The target is a bacterial protein containing a peptidase C39 domain. Its sequence is: MSLKYYPQETEYSCGPAAMRIALSGLKIEKSEEELIKLLNTSAKHGTYFQDFILLTKKLKLSYISEANSSISNLTNLLKNKYIIIICYYSKKEQCDHFSVVKKMDKENIYFSDPWFGQNHKYSLSYFQTIWRNIGRPNPAKKWFLAIKK

The site combines a long loop, rich in proline and basic residues, with neighbouring helix and strand surfaces. The starting binder is a helical miniprotein of 72 residues: QETLRELRRRFYREYDEFKEARGADLLASEDLDEQDEIAFRLYREAQRAFDEKYGGSPQAELIRELFAEMRQ

Predicted structure:
């Protein structure tokens, strides 16, 4: 309930839009246009993982970012009041995609998603098959960024 | 002299170009495990190409640092 929803404004700006949603949960308001600049986002490469980390450091936020994570780790991070950005491969859109974890239950993970909407969900079993990326810039599995004030 | 940040950005750019030149098989695949295999192979090939191109100089230490950082 603390997240404000902002749909992405372009086809390539899911990273800035996801960061905008996440930062709003920390009561930090920035426009997508501003975040495109701060994250060095472009239509050619989207948003790199490292540029999220650099911005998080610049904003002096507490953060944890790792690959090869797990659903249980995401659960623990949510319990500890982190706001979580993940990267998954959207089979429908055939691209890597950033989204913000809203909540999880025993069967599903729920997103405030800059493309699919503020109440987008996948089953946990399906999500674990798509929780990977083929760029950004390196391929990875089960990557996340968790931020907190 | 190039900083680690500048070197990282150059690697990212060259890796994106590497994938563009060789990415048809990656994007044509609808099998996610095959996509992963192709993506990780391209990544390793791009790292080797980058190291071969730039690794024989004072930049060798920065390149090692860069790739250590990227291992997670």
């Amino acid at each position: 309930m603390s997240l404000k929803y902002y749909p992405q404004e372009t086809e390539y700006s899911c990273g800035p839009a996801a960061m905008r949603i996440a930062l709003s949960g920390l009561k930090i308001e920035k426009s997508e246009e501003e975040l495109i600049k701060l994250l060095n986002t472009s239509a050619k490469h989207g948003t790199y993982f490292q540029d999220f980390i650099l911005l998080t450091k610049k904003l002096k936020l507490s953060y944890i970012s790792e690959a090869n994570s797990s659903i249980s780790n995401l659960t623990n991070l949510l319990k500890n009041k982190y706001i979580i950005i993940i990267c998954y491969y959207s089979k429908k859109e055939q691209c890597d995609h950033f989204s913000v974890v809203k909540k999880m239950d025993k069967e599903n993970i729920y997103f405030s998603d800059p493309w699919f909407g503020q109440n987008h969900k996948y089953s946990l079993s399906y999500f674990q098959t798509i929780w990977r990326n083929i760029g950004r810039p390196n391929p990875a599995k089960k990557w996340f960024l968790a931020i907190k004030k | 002299q190039e900083t680690l940040r500048e070197l990282r950005r150059r690697f990212y750019r060259e890796y994106d170009e590497f994938k563009e030149a060789r990415g048809a098989d990656l994007l044509a695949s609808e099998d996610l495990d095959e996509q992963d295999e192709i993506a990780f192979r391209l990544y390793r090939e791009a790292q080797r190409a980058f190291d071969e191109k730039y690794g024989g100089s004072p930049q060798a230490e920065l390149i090692r640092e860069l790739f250590a950082e990227m291992r997670q």

All structures and binding effects described here are computed, and none has been measured.

At the outset, the binder's first helix lies against target Tyr48, Gln50, Asp51 and Pro137. Its second helix meets target Tyr89 and follows the loop from Arg132 to Lys141. Each candidate is built from the best design so far, the incumbent, and compared with it.

The first candidate swaps leucine 32 to glutamine and aspartate 33 to tryptophan, and it ranks lower. In the incumbent, Leu32 rests against target Tyr89, Lys91 and Arg132, while Asp33 forms a salt bridge with Arg132. The swaps replace a hydrophobic group with a polar one and remove a complementary charge. Either could be responsible, and the candidate has no reliable modelled position on the target.

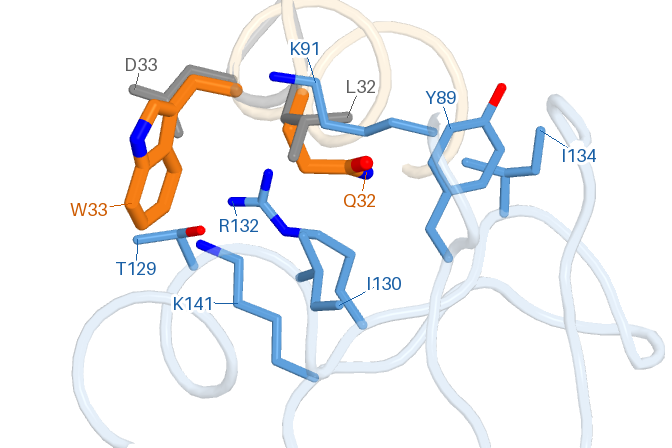
Leucine 32 to glutamine and aspartate 33 to tryptophan, laid onto the incumbent's pose near target Tyr89, Lys91 and Arg132, with old side chains gray, new ones orange and target residues blue. Each close-up shows one of several predicted models, with close polar atoms joined by dashes; a bond that most other predictions lack is treated as absent in the text.

With tyrosine 43 to isoleucine, predicted affinity falls. The tyrosine lies against target Asn138 and Pro139, and the candidate cannot be placed with confidence. Aromatic rings pair well with proline, so a shorter, branched side chain probably covers this part of the loop less effectively.

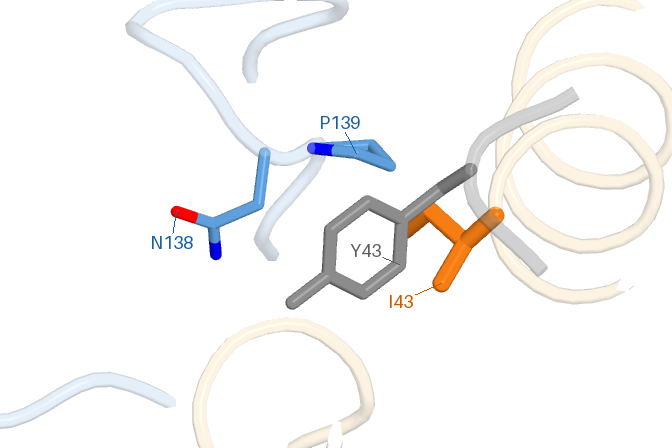
Tyrosine 43 to isoleucine, laid onto the incumbent's pose beside target Asn138 and Pro139.

Swapping tyrosine 12 to leucine together with glutamate 20 to arginine leaves predicted affinity about the same. Leu12 keeps the tyrosine's contacts with target Tyr48 and Pro137 but loses Gln50, and Arg20 puts a positive charge near target Lys44, which the glutamate only grazed. Elsewhere, binder Arg9 loses its salt bridge with target Asp51, while binder Met70 gains contacts with Pro137 and Asn138. Gains and losses may cancel, and the starting design remains the incumbent.

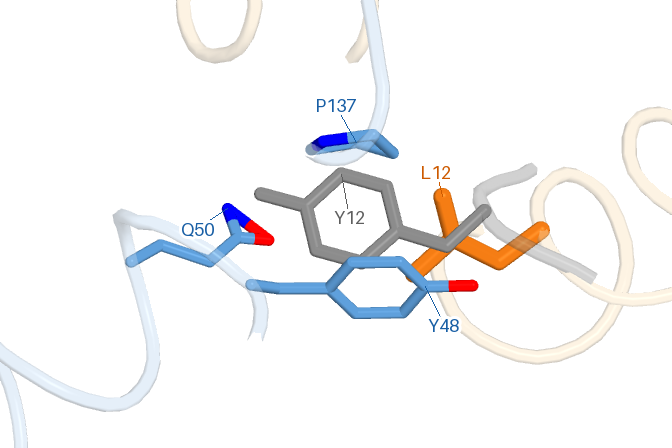
Tyrosine 12 to leucine, with target Tyr48, Gln50 and Pro137.

Leucine 32 to serine also ranks level with the incumbent and is not kept. The small serine gives up the leucine's packing and only brushes target Arg132, but binder Gln35 gains a hydrogen bond to that arginine. This may compensate, and it suggests that hydrophobic bulk at position 32 is not essential.

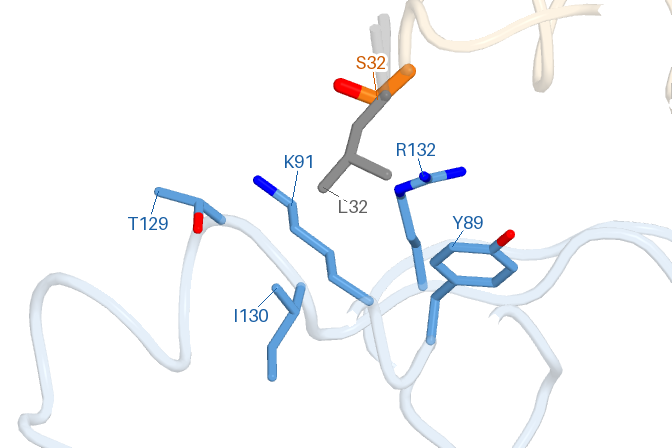
Leucine 32 to serine, near target Tyr89, Lys91 and Arg132.

The combination of arginine 9 to valine and aspartate 33 to glutamate is expected to hurt. Both original residues form salt bridges, Arg9 with target Asp51 and Asp33 with target Arg132. Valine cannot make such a bridge, and glutamate holds its charge farther from the backbone. No dependable pose emerges, and the cost cannot be divided between the swaps.

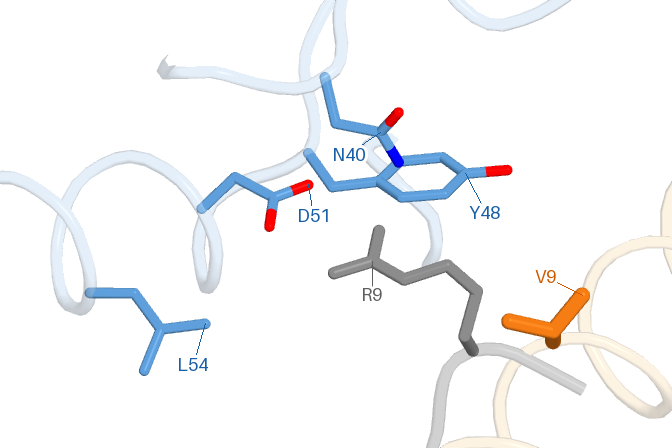
Arginine 9 to valine, near target Asn40, Tyr48, Asp51 and Leu54.

When tyrosine 15 to phenylalanine accompanies aspartate 36 to phenylalanine, predicted affinity rises. Asp36 formed salt bridges with target Arg132 and Lys141, whereas Phe36 lies against Pro139, Ala140 and Lys141. Proline, alanine and the hydrocarbon stem of lysine offer a plausible seat for a ring, even on a positively charged loop.

Phe15 makes less contact than the tyrosine did, leaving target Pro139 and only skimming Pro137, and binder Lys19 loses its hydrogen bond to the Pro137 backbone. In the third helix, Glu69 settles against target Gln50 and the Met70 backbone bonds to Asn138. Neither swap can be credited alone, and both pass into the new incumbent.

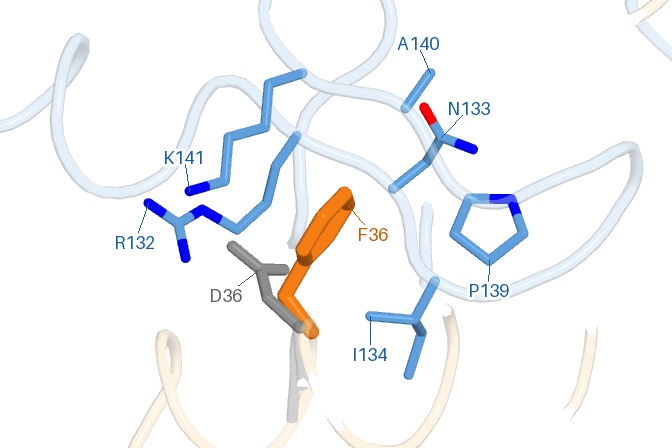
Aspartate 36 to phenylalanine, with target Arg132, Pro139, Ala140 and Lys141.

A candidate carrying glutamine 35 to glycine and glutamate 69 to aspartate ranks far lower. In the incumbent, Gln35 hydrogen-bonds to target Tyr89 and touches Ile134, while Glu69 hydrogen-bonds to target Gln50. Glycine removes a side chain and tends to destabilize helices, and aspartate may be too short to reach Gln50. Either explanation is possible, as the candidate's placement is uncertain.

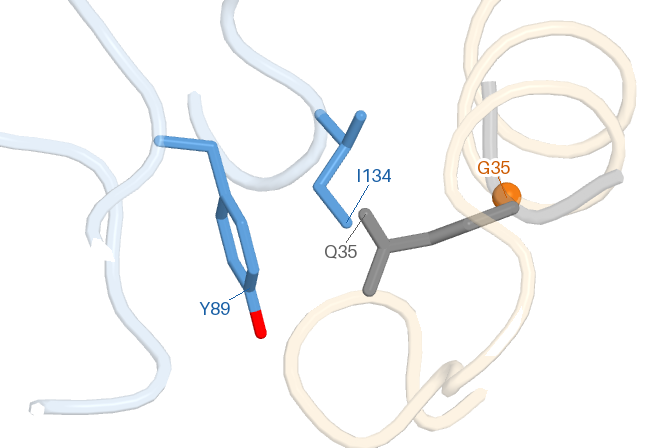
Glutamine 35 to glycine, beside target Tyr89 and Ile134.

Tyrosine 12 to tryptophan makes little difference to predicted affinity. The larger ring retains target Tyr48 and Pro137 and adds Gln50, and binder Phe15 reaches Pro139. However, Glu69 no longer packs against Gln50, and Met70 loses its bond to Asn138. Contacts seem to be traded with no net gain, so the tyrosine stays.

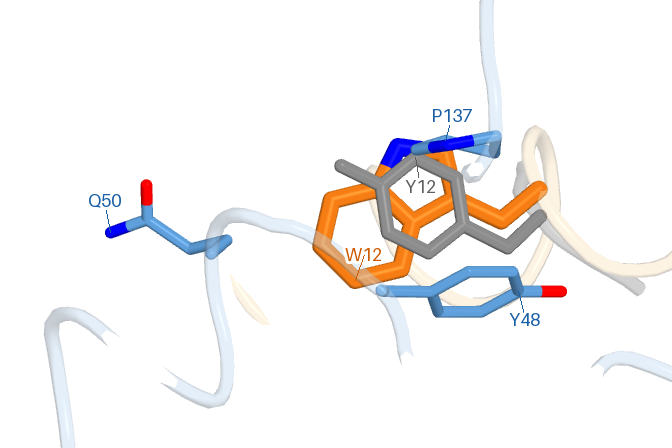
Tyrosine 12 to tryptophan, among target Tyr48, Gln50 and Pro137.

On its own, tyrosine 12 to leucine leaves the ranking essentially unchanged, and the incumbent stands. Leucine touches target Tyr48 and Pro137 as the tyrosine does, although binder Glu69 loses its packing against Gln50. Position 12 appears to accept hydrophobic side chains of quite different sizes, with or without a ring.

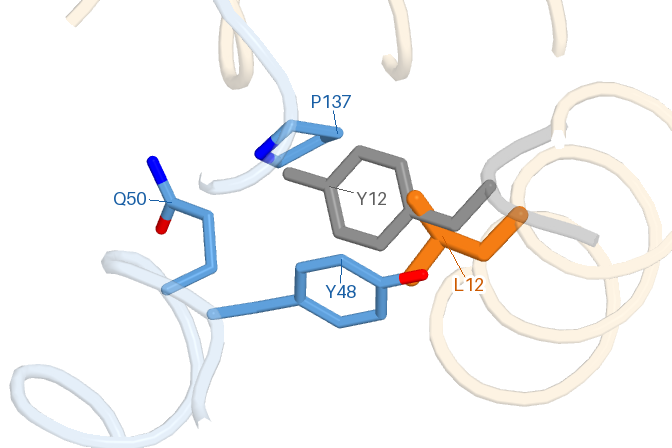
Tyrosine 12 to leucine, shown with target Tyr48, Gln50 and Pro137.

For arginine 8 to lysine with leucine 32 to glutamine, predicted affinity is much lower. Arg8 lay against target Gln50, and Leu32 against Tyr89 and Lys91, but the candidate yields no trustworthy pose. Lysine preserves the charge of arginine without its broad, flat end. Glutamine 32 has now appeared in two lower-ranked candidates, which makes it suspect, though it is never tested alone.

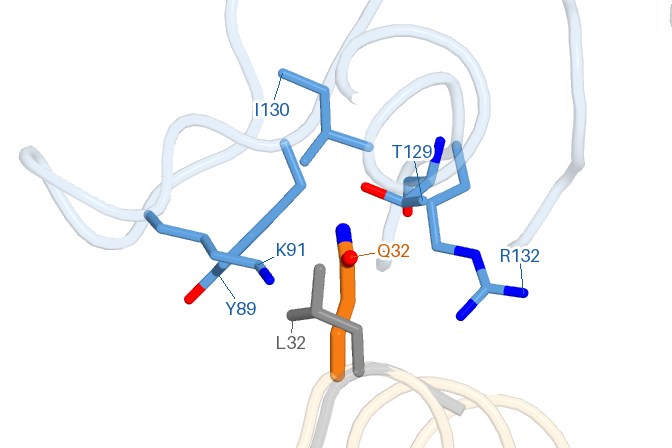
Leucine 32 to glutamine, near target Tyr89, Lys91 and Arg132.

Predicted affinity falls sharply with leucine 27 to phenylalanine and tyrosine 43 to histidine. Leu27 has no consistent contact with the target, while Tyr43 covers target Asn138 and Pro139. The smaller, more polar histidine ring may serve that surface poorly, but Phe27 could also disturb the binder's own fold. The candidate cannot be positioned reliably enough to tell.

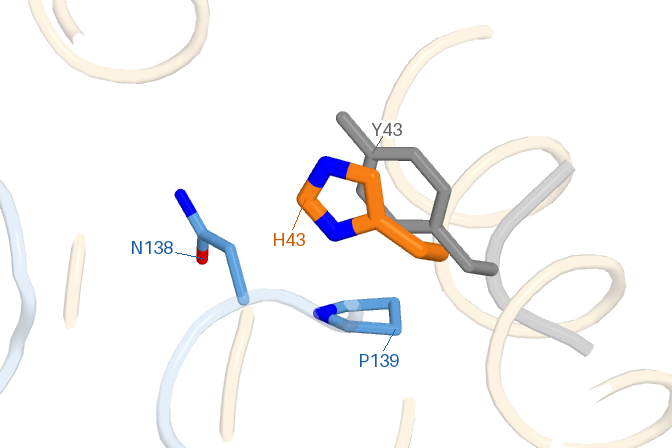
Tyrosine 43 to histidine, beside target Asn138 and Pro139.

Tyrosine 43 to isoleucine, now made in the incumbent carrying Phe15 and Phe36, ranks far lower. Again the ring against target Asn138 and Pro139 is removed, and again no convincing pose is found. A loss in both backgrounds suggests that hydrophobicity alone is insufficient here, and that the tyrosine's size and shape matter.

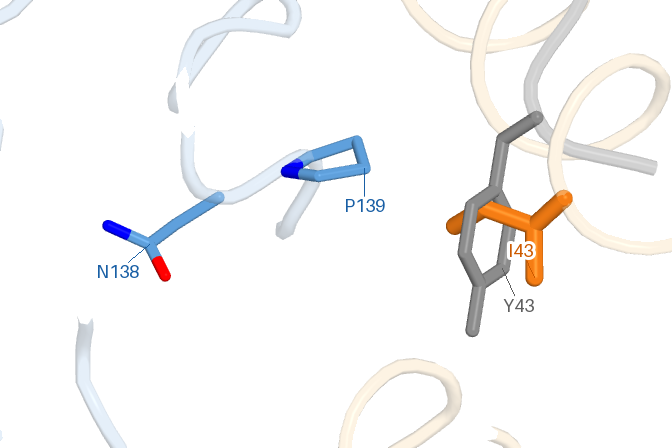
Tyrosine 43 to isoleucine, with target Asn138 and Pro139.

The swap of methionine 70 to glutamate is expected to help. Glu70 keeps the backbone hydrogen bond to target Asn138 and adds contact with Pro137. A negative charge may also suit this basic loop, although no salt bridge is seen. The candidate becomes the incumbent.

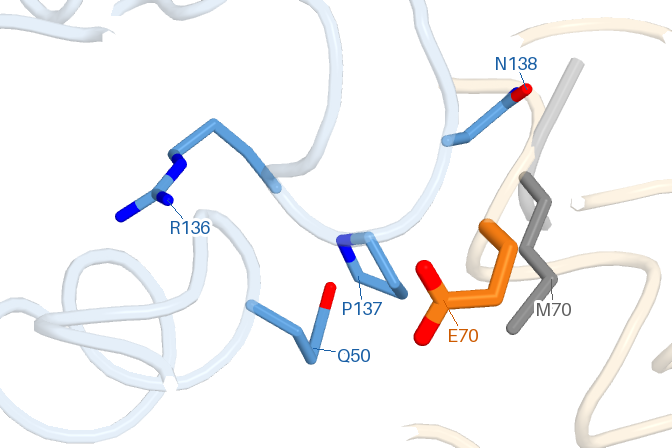
Methionine 70 to glutamate, near target Arg136, Pro137 and Asn138.

With leucine 32 to valine, predicted affinity decreases steeply. Leucine rests against target Tyr89, Lys91 and Arg132, and its backbone hydrogen-bonds to Arg132, whereas the valine candidate has no well-defined pose. Lost bulk is an incomplete explanation, because serine was tolerated in the starting design. Valine branches close to the backbone and may fit the helix or this surface badly.

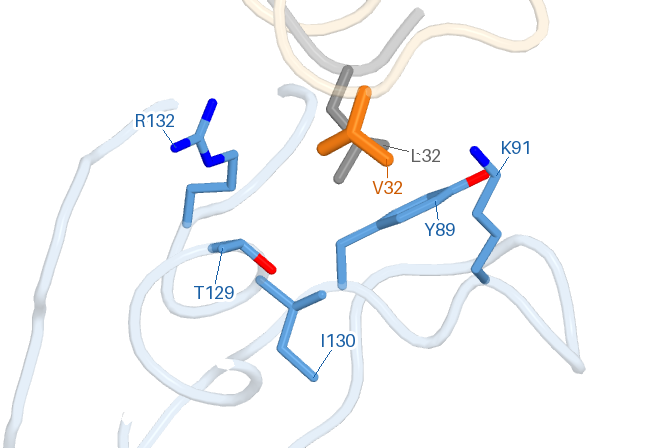
Leucine 32 to valine, near target Tyr89, Lys91 and Arg132.

Phenylalanine 11 to leucine is expected to hurt considerably. The phenylalanine makes only glancing contact with target Pro137, and leucine has no lasting contact at all. Binder Tyr12 and Asp16 even gain packing against target Gln50 and Tyr48, respectively. These changes do not explain so large a loss.

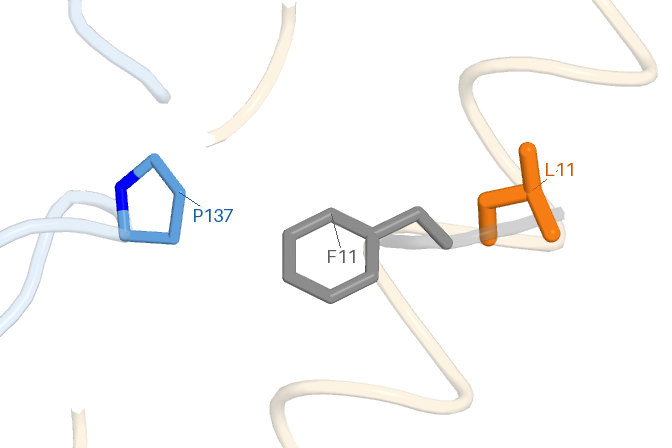
Phenylalanine 11 to leucine, near target Pro137.

After the swap of phenylalanine 11 to tryptophan, predicted affinity increases greatly, and the candidate replaces the incumbent. Like phenylalanine, the tryptophan only grazes target Pro137. Elsewhere, binder Gln72 gains a backbone-to-backbone hydrogen bond with target Ala67, while binder Lys19 approaches the like-charged Arg136. The contacts hardly account for the size of the gain. Since leucine, phenylalanine and tryptophan rank in order of size, a large ring may brace the binder's helices in a favorable arrangement.

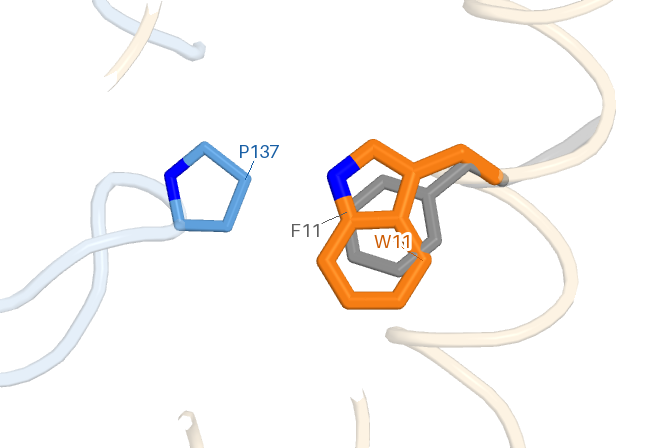
Phenylalanine 11 to tryptophan, near target Pro137.

This last incumbent is the best design overall. It carries Trp11, Phe15, Phe36 and Glu70, ranks far higher than the start and has a confidently predicted interface. Its sequence is: QETLRELRRRWYREFDEFKEARGADLLASEDLDEQFEIAFRLYREAQRAFDEKYGGSPQAELIRELFAEERQ

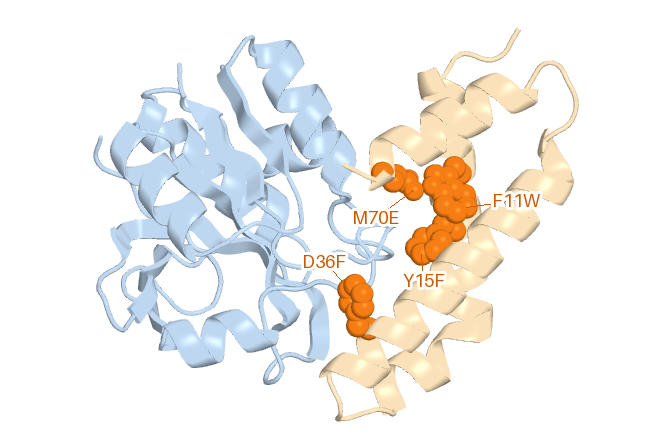
The final complex, with the target pale blue, the binder pale orange and side chains that differ from the start as orange spheres.

For this target, the predictions favor a binder that covers the loop around Pro137 and Pro139 with aromatic side chains. The clearest preferences are tyrosine at binder position 43 and tryptophan at 11, the latter probably acting indirectly. Phenylalanines at 15 and 36 are favored as a pair, and glutamate is favored over methionine at 70. Position 12, against target Tyr48 and Pro137, accepts leucine, tyrosine or tryptophan.

Around this core, the modelled interface uses binder Leu32 and Gln35 against target Tyr89, Arg8 and Glu69 against Gln50, and salt bridges from Arg9 to Asp51 and from Asp33 to Arg132. These are sensible to retain, although serine can be tolerated at 32 and the other positions are tested only in paired swaps. The predictions argue most directly against isoleucine at 43, valine at 32 and leucine at 11, each of which replaces one hydrophobic side chain with a smaller one.